A helical minibinder for a Paracoccaceae HTH luxR-type domain-containing protein

The surface covered by this binder consists mainly of two loops and their adjoining strands on an HTH luxR-type domain-containing protein from Paracoccaceae. One loop presents a leucine and the other a proline and a serine, with arginines and a glutamate nearby. All structures and binding outcomes described here are computational estimates, and none has been measured.

Target sequence: MTKFSNFSTNADRQPAPVHVAVVDAMSEFCDALQGRHTLGEALAHLVRSVGAECGMVVRSRLGGKPQRVAVHDERRGEPVRPLVASYAADHFGAALENARPGSLWLGSSVAGDGTLADWQGARRMREFGVLILASSPSARDHVELHFRQEPLPSLSAAIEAMLPTLVRAWAKRQAGLVSQAIAGHRTRADVTSGKPILGEANPAQLSRAEFRVCLLLSRGLPVEGVSAELGLARSTVRSHLRSIHCKTGTSSLAELVFRLLETGDPEPAGGFRRL

Starting binder, 63 residues: MSRAGRKYQRYLDRRQAELERELREKRAAGTLTGEDLENIEESGRNLRKRQRRLERLMRFLES

Computed backbone of the complex, before any changes:
Amino acid sequence: MTKFSNFSTNADRQPAPVHVAVVDAMSEFCDALQGRHTLGEALAHLVRSVGAECGMVVRSRLGGKPQRVAVHDERRGEPVRPLVASYAADHFGAALENARPGSLWLGSSVAGDGTLADWQGARRMREFGVLILASSPSARDHVELHFRQEPLPSLSAAIEAMLPTLVRAWAKRQAGLVSQAIAGHRTRADVTSGKPILGEANPAQLSRAEFRVCLLLSRGLPVEGVSAELGLARSTVRSHLRSIHCKTGTSSLAELVFRLLETGDPEPAGGFRRL
Amino acid sequence: MSRAGRKYQRYLDRRQAELERELREKRAAGTLTGEDLENIEESGRNLRKRQRRLERLMRFLES
Repeated sequence: MTKFSNFSTNADRQPAPVHVAVVDAMSEFCDALQGRHTLGEALAHLVRSVGAECGMVVRSRLGGKPQRVAVHDERRGEPVRPLVASYAADHFGAALENARPGSLWLGSSVAGDGTLADWQGARRMREFGVLILASSPSARDHVELHFRQEPLPSLSAAIEAMLPTLVRAWAKRQAGLVSQAIAGHRTRADVTSGKPILGEANPAQLSRAEFRVCLLLSRGLPVEGVSAELGLARSTVRSHLRSIHCKTGTSSLAELVFRLLETGDPEPAGGFRRL
Repeated sequence: MSRAGRKYQRYLDRRQAELERELREKRAAGTLTGEDLENIEESGRNLRKRQRRLERLMRFLES
């Protein structure tokens, strides 16, 4: 009466193949494309699931500069050059003008010593992948992924197998999603650009708790020190940091701290700005 | 220079024709979105900028 009596081995107990992680990340990305999550959250999951360190969703119009739709950058605890640029167009050149949706392009397939190679050397990256989501004469949408080590062939194959599904999901994305994401990046940057984050104007509209977290970070406390000083659980501080990142348009703790130190604390009187 | 100018002009002509074809095909199929139109219009502006730059260079070289 059962369909499973013919299983004959324990092979099914092996660790899940890497493509299972890719399928899970694809489901999250599809939810984001329907507005249930941000593209940044979905990109973060994809980056982690494929073992990349950082990634970017990019729109390129013919003859225009690439536009960041979403960006995610995992921190490793050392000073690193952050991901702020798109590299696909510069590295592959005119070949990308005819790229087909659903294709995977590997940076190592083209010899180069340009800006990608310089950034890879500085960031200690070994591979660069480009996932083409949409392509027309007027615009290309793609994902850029950066790997600290060369991805295994099985991972590349899993990504290639899932790309047709991602392309279909991308085509059915919520109307205006990309334009809103691009505008959201500029709006967050504009809200805090040129104004002290911790100034009286409170340009990021931080809550009282969020302001206190930022103040302590600007004084050089690590997250553990902030937790101890405020008497908050680490999970509570991390929840505040997620909200702070959203309100300030920052994607990492390092970027947040840089922005806080660049604008400085409110100064009651003259004094040193850094230790 | 003239040879390089003609090659660049052919490239601009090809890309312009491609944009025009995209617009025609999407209108005919009923699939043209506001996002598509925005992308086509911006790409067209970019090509017109490059066309004007090429025309200025050619006039300078003829003087």

On the binder's first helix, Tyr11 and Arg15 engage target Glu97, while Glu18, Leu19 and Glu22 meet the loop around target Pro137. On the second, Glu35 forms salt bridges with target Arg59 and Arg173, and Glu38, Asn39 and Glu42 gather around target Arg61. Both helices rest against target Leu62. Each variant is made from, and compared with, the best design so far, called the baseline.

The first variant, p.Tyr11His/p.Asn46Gln, has reduced predicted binding. In the baseline, binder Tyr11 hydrogen-bonds to target Glu97, and binder Asn46 to the backbone of target Leu62. Histidine is shorter than tyrosine and glutamine longer than asparagine, so either could misplace a bonding group. The variant cannot be placed reliably on the target, and neither mutation is kept.

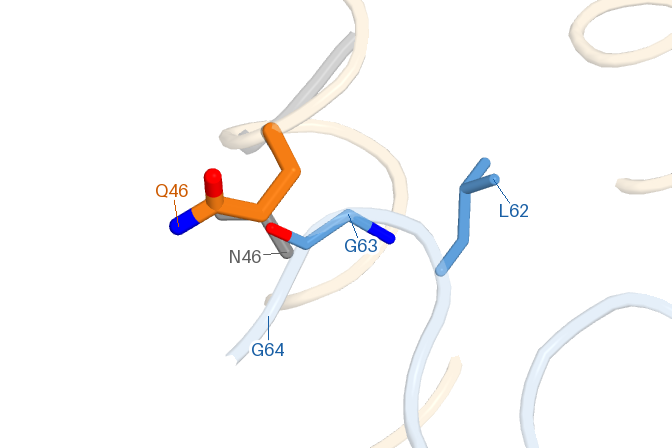
The p.Asn46Gln mutation is shown near target Leu62, Gly63 and Gly64, with the old side chain gray, the new one orange and target residues blue. Dashes in these pictures mark polar contacts in a single prediction; a bond that most other predictions lack is treated as absent in the text.

With p.Glu18Asp/p.Asn46Asp, predicted binding is greatly reduced, and no dependable binding mode emerges. Binder Glu18 originally lies against target Pro137, which a shorter side chain may reach less well. At binder position 46, aspartate keeps the shape of asparagine but lacks its hydrogen-bond donor, possibly costing the bond to the target backbone. The two effects cannot be separated.

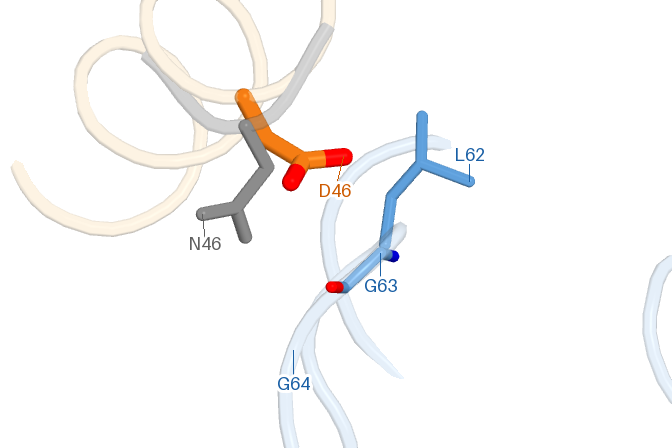
The p.Asn46Asp mutation is overlaid on the baseline pose beside target Leu62, Gly63 and Gly64.

The single mutation p.Glu22Pro gives a poorer predicted binder. Binder Glu22 hydrogen-bonds to target Ser136 and Ser138 and leans on Pro137 between them. Proline has no polar side chain for these bonds and tends to distort helices. Either could explain the loss, although the variant's placement is uncertain.

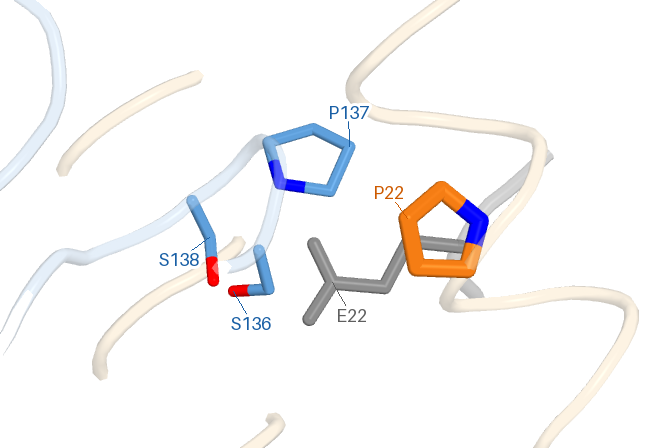
The p.Glu22Pro mutation is superimposed on the baseline pose with target Ser136, Pro137 and Ser138.

For p.Leu47Lys, predicted binding is sharply reduced. Binder Leu47, on the second helix, makes a hydrophobic contact with target Leu62. The variant has no well-defined position on the target, plausibly because a charged amino group is costly to bury against a leucine.

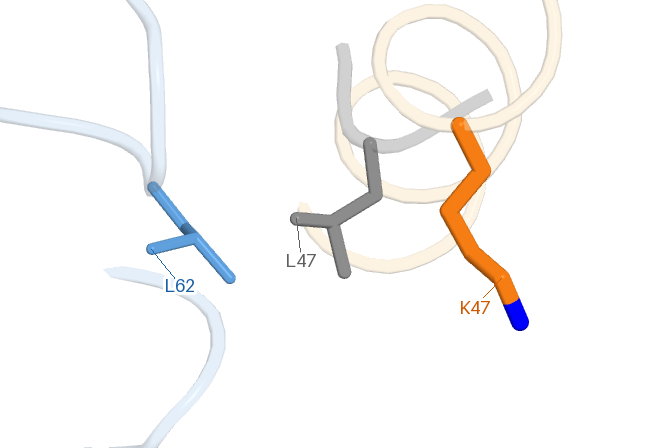
The p.Leu47Lys mutation appears on the baseline pose next to target Leu62.

Variant p.Glu42Phe is a poorer predicted binder. Binder Glu42 lies along target Arg61, where negative charge is probably helpful even without a salt bridge. An aromatic ring can stack on arginine, but no reliable arrangement of the complex supports that here.

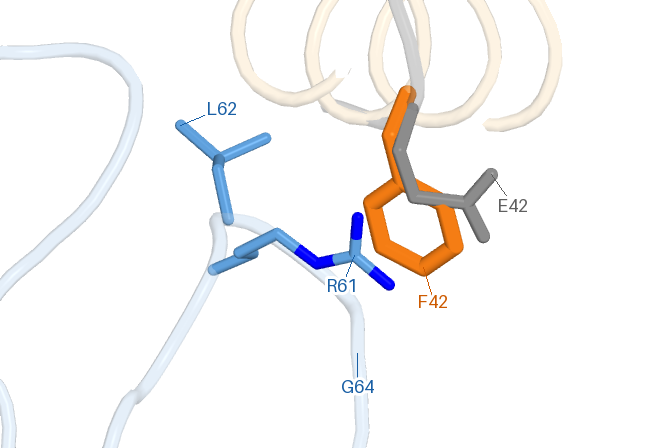
The p.Glu42Phe mutation is drawn with target Arg61, Leu62 and Gly64.

Introducing p.Tyr11Trp greatly reduces predicted binding and leaves the binding mode unresolved. Tryptophan remains aromatic, but it is bulkier and lacks the hydroxyl that binder Tyr11 offers to target Glu97. Because this mutation stands alone, it suggests that an aromatic ring is not enough at this position.

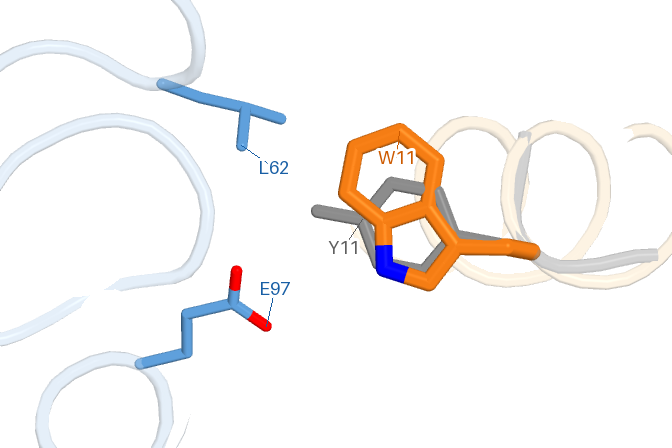
The p.Tyr11Trp mutation is overlaid on the baseline pose near target Leu62 and Glu97.

The pair p.Tyr11Val/p.Lys26Tyr makes a much poorer predicted binder, with no trustworthy placement. Valine cannot reproduce the tyrosine's hydrogen bond to target Glu97, whereas binder Lys26, farther along the first helix, only grazes target Ser136 in the baseline. Loss of Tyr11 is a plausible cause, but the second mutation may contribute.

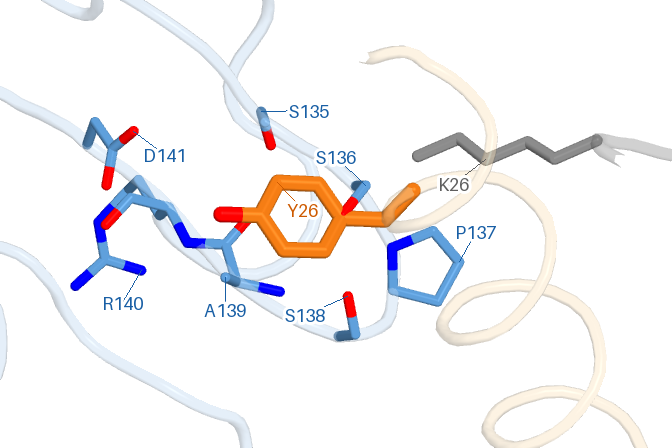
The p.Lys26Tyr mutation is set on the baseline pose alongside target Ser135 through Asp141.

With p.Leu61Ala, predicted binding is greatly improved. Binder position 61 lies near the end of the second helix, and neither leucine nor alanine there makes a lasting contact with the target. The contacts therefore do not explain the gain. Alanine favors helices, so an effect on the binder's own fold is possible. This variant becomes the baseline.

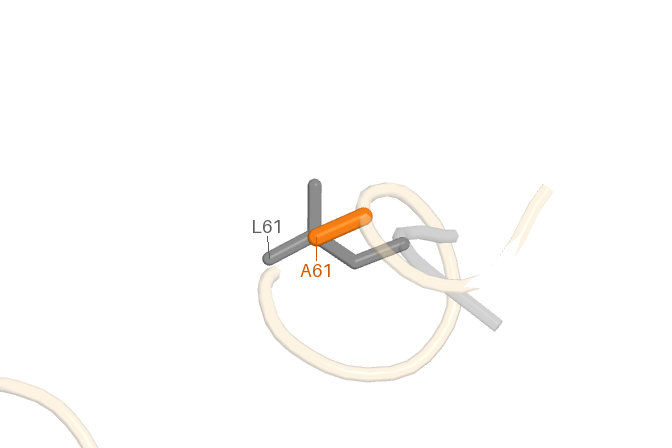
The p.Leu61Ala mutation is shown with the old binder overlaid on the new pose and no target residue close enough to draw.

On this background, p.Asn39Arg/p.Glu42Lys reduces predicted binding. Binder Asn39 normally hydrogen-bonds to target Arg61 and touches target Ala139, while binder Glu42 flanks the same arginine. The variant docks differently, with its Arg39 just brushing target Asp12 and its Lys42 lacking a consistent partner. The added positive charges may be repelled by the arginines of the original site.

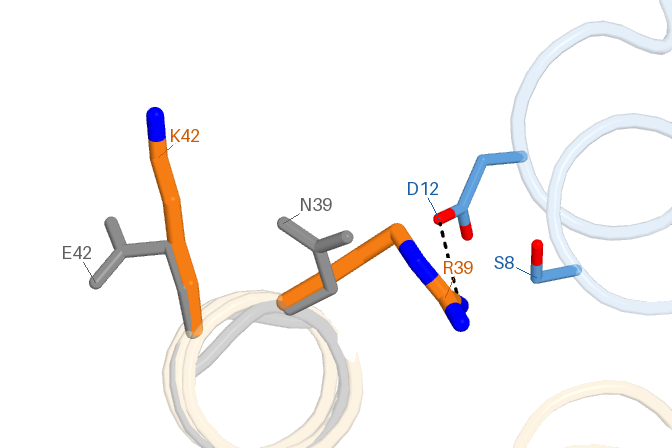
The p.Asn39Arg/p.Glu42Lys pair is shown with target Ser8 and Asp12, the old binder superimposed on the new pose.

Variant p.Asn39Asp/p.Glu42Phe is a far poorer predicted binder, and its position on the target is uncertain. Both mutations alter neighbors of target Arg61. Phenylalanine alone is already unfavorable in the starting design, and the larger loss here hints at a further cost from aspartate, though the baselines differ.

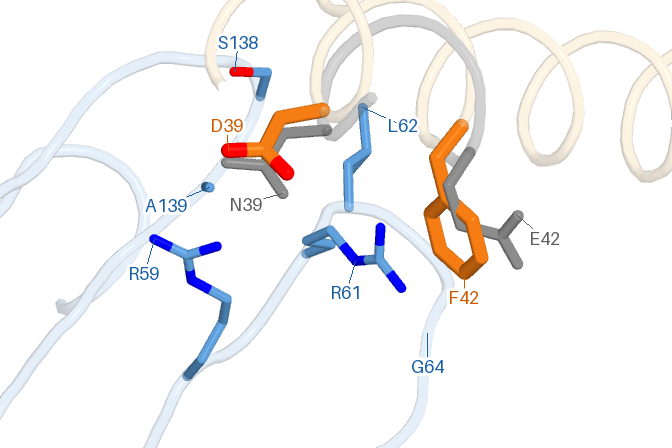
The p.Asn39Asp/p.Glu42Phe pair appears among target residues including Arg59, Arg61 and Ala139.

For p.Tyr11Phe/p.Glu18Asp, predicted binding is strongly reduced. Binder Asp18 still rests on target Pro137, as the glutamate does. Binder Phe11, however, loses the hydrogen bond to target Glu97 and hardly reaches that residue. This points to the tyrosine hydroxyl, without excluding a cost from shortening Glu18.

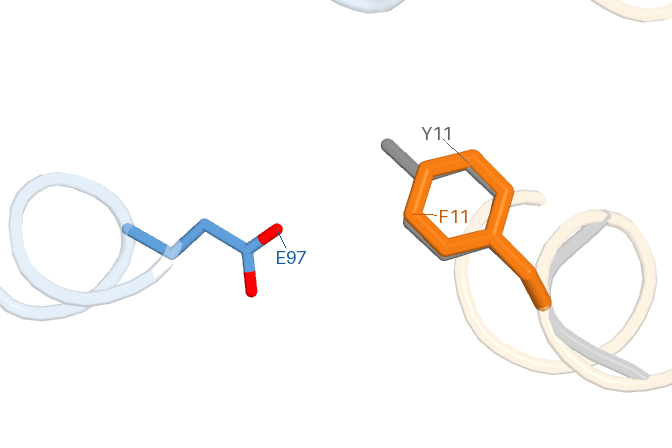
The p.Tyr11Phe mutation is drawn beside target Glu97, with the old binder placed on the new pose.

The combination p.Tyr11Phe/p.Asn39Trp yields a poorer predicted binder. The hydrogen bonds from these positions to target Glu97 and Arg61 disappear, and the binder sits differently, with its Phe11 against target Val20 and its Trp39 skimming target Arg13. The new contacts apparently fail to compensate, and the baseline still carries only p.Leu61Ala.

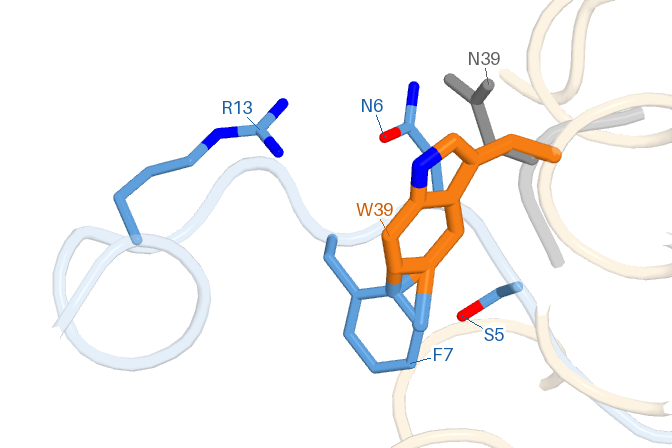
The p.Asn39Trp mutation is shown with target Ser5, Asn6, Phe7 and Arg13, the old binder overlaid on the new pose.

Introducing p.Gln16Leu/p.Ser43Ala improves predicted binding. Binder Ser43 nestles against target Leu62 and Ser138 and hydrogen-bonds to their backbones. Alanine gives up the bonds but keeps the packing as the binder shifts, suggesting that small size matters more here than polarity. Binder position 16, on the first helix, has no persistent target contact before or after. Both replacements favor helices, but neither can be credited alone, and both enter the baseline.

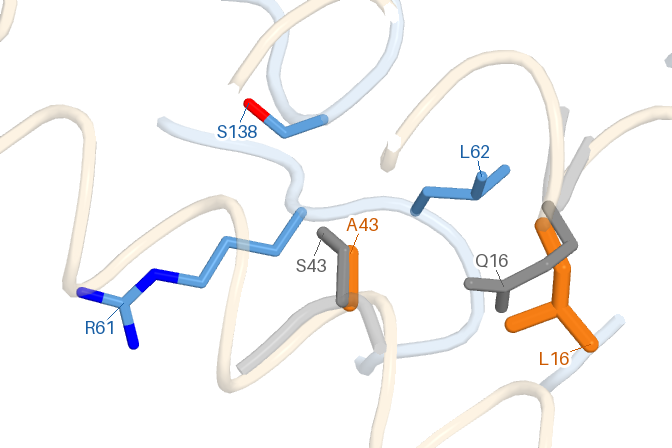
The p.Gln16Leu/p.Ser43Ala pair is drawn with target Arg61, Leu62 and Ser138.

Variant p.Glu41Gln/p.Met58Gln is a better predicted binder. Neither of these second-helix positions holds a contact with the target in either design. The binder nevertheless shifts, bringing its Arg50 against target Gly63. That indirect gain may explain the improvement, though the responsible mutation is unknown. Both are carried forward.

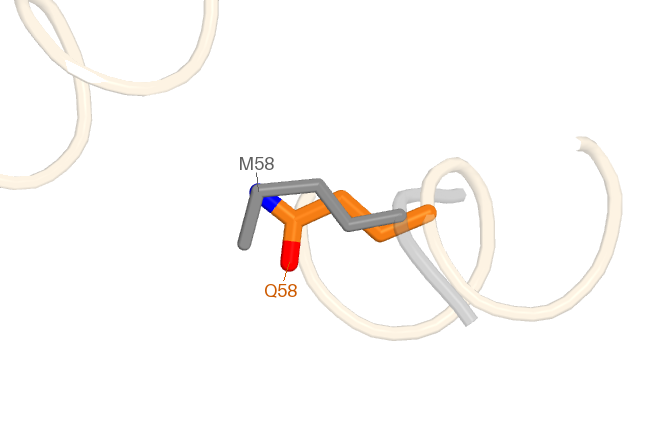
The p.Met58Gln mutation is shown with no target residue near enough to draw.

With p.Glu38Val/p.Asn39Asp, predicted binding is greatly reduced. Binder Glu38 forms a salt bridge with target Arg61, which valine scarcely touches. In the shifted complex, binder Asp39 gains salt bridges to target Arg59 and Arg61 and stays against target Ala139. New salt bridges thus need not bring a net gain. The reach of Glu38 or the neutral amide of Asn39 may matter more, and valine is also poorly suited to a helix.

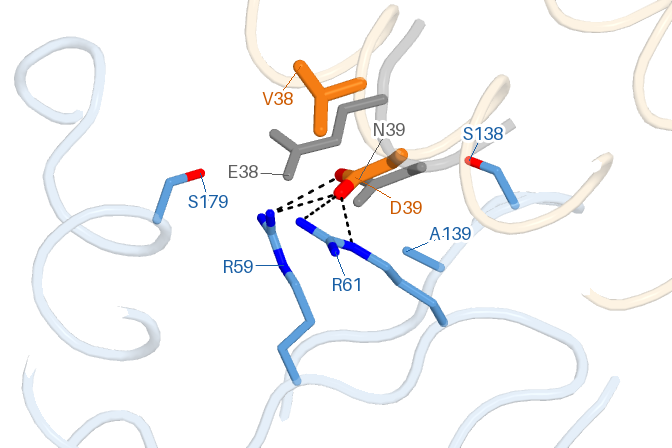
The p.Glu38Val/p.Asn39Asp pair appears with target Arg59, Arg61, Ser138, Ala139 and Ser179.

The pair p.Glu38Leu/p.Leu47Phe gives a much poorer predicted binder that cannot be positioned with confidence. Leucine at binder position 38 removes the charge that pairs with target Arg61, while phenylalanine at position 47 may be too bulky beside target Leu62. Either could contribute, and neither is retained.

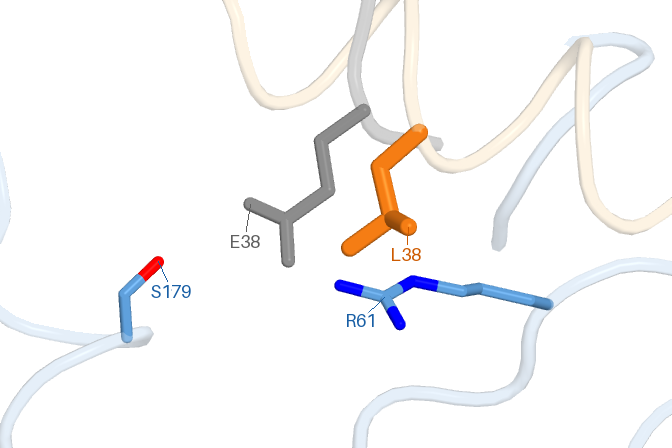
The p.Glu38Leu mutation is overlaid on the baseline pose near target Arg61 and Ser179.

The best design overall is p.Gln16Leu/p.Glu41Gln/p.Ser43Ala/p.Met58Gln/p.Leu61Ala. It is a far better predicted binder than the starting design, and its interface is modelled with confidence.

Final sequence: MSRAGRKYQRYLDRRLAELERELREKRAAGTLTGEDLENIQEAGRNLRKRQRRLERLQRFAES

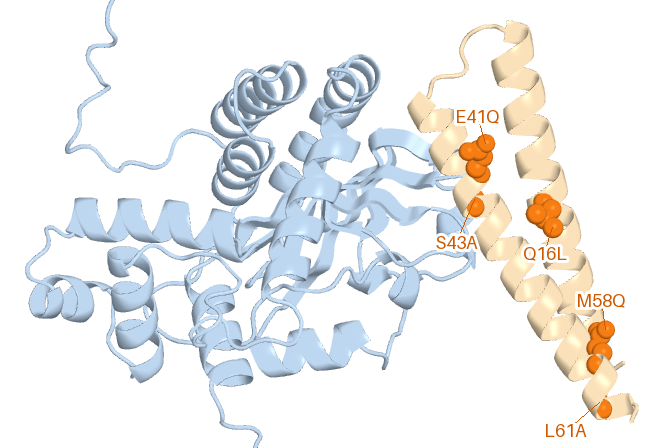
The whole final complex is shown with the target pale blue, the binder pale orange and side chains that differ from the start as orange spheres.

Against this target, the predictions favor compact nonpolar packing surrounded by well-matched polar groups. Binder Leu19, Ala43 and Leu47 cover target Leu62, while binder Glu18 and Ile40 rest on target Pro137 and Ser138, respectively. Target Glu97 takes a hydroxyl from binder Tyr11 and a positive charge from binder Arg15, and the target's serines take the carboxylate of binder Glu22. The target's arginines suit acidic side chains at binder positions 35, 38 and 42, with asparagine at 39. Binder Asn46 and Arg50 hydrogen-bond to the backbone of target Leu62 and Gly63, respectively. Single mutations support the choices at binder positions 11, 22, 42 and 47, whereas the others rest on paired mutations or modelled contacts alone.

The predictions disfavor replacing Tyr11, putting proline at position 22 or lysine at 47, and facing target Arg61 with positive or hydrophobic replacements. They favor preserving the existing side-chain partnerships while exploring positions outside the interface, where alanine at binder position 61 gives the clearest predicted gain.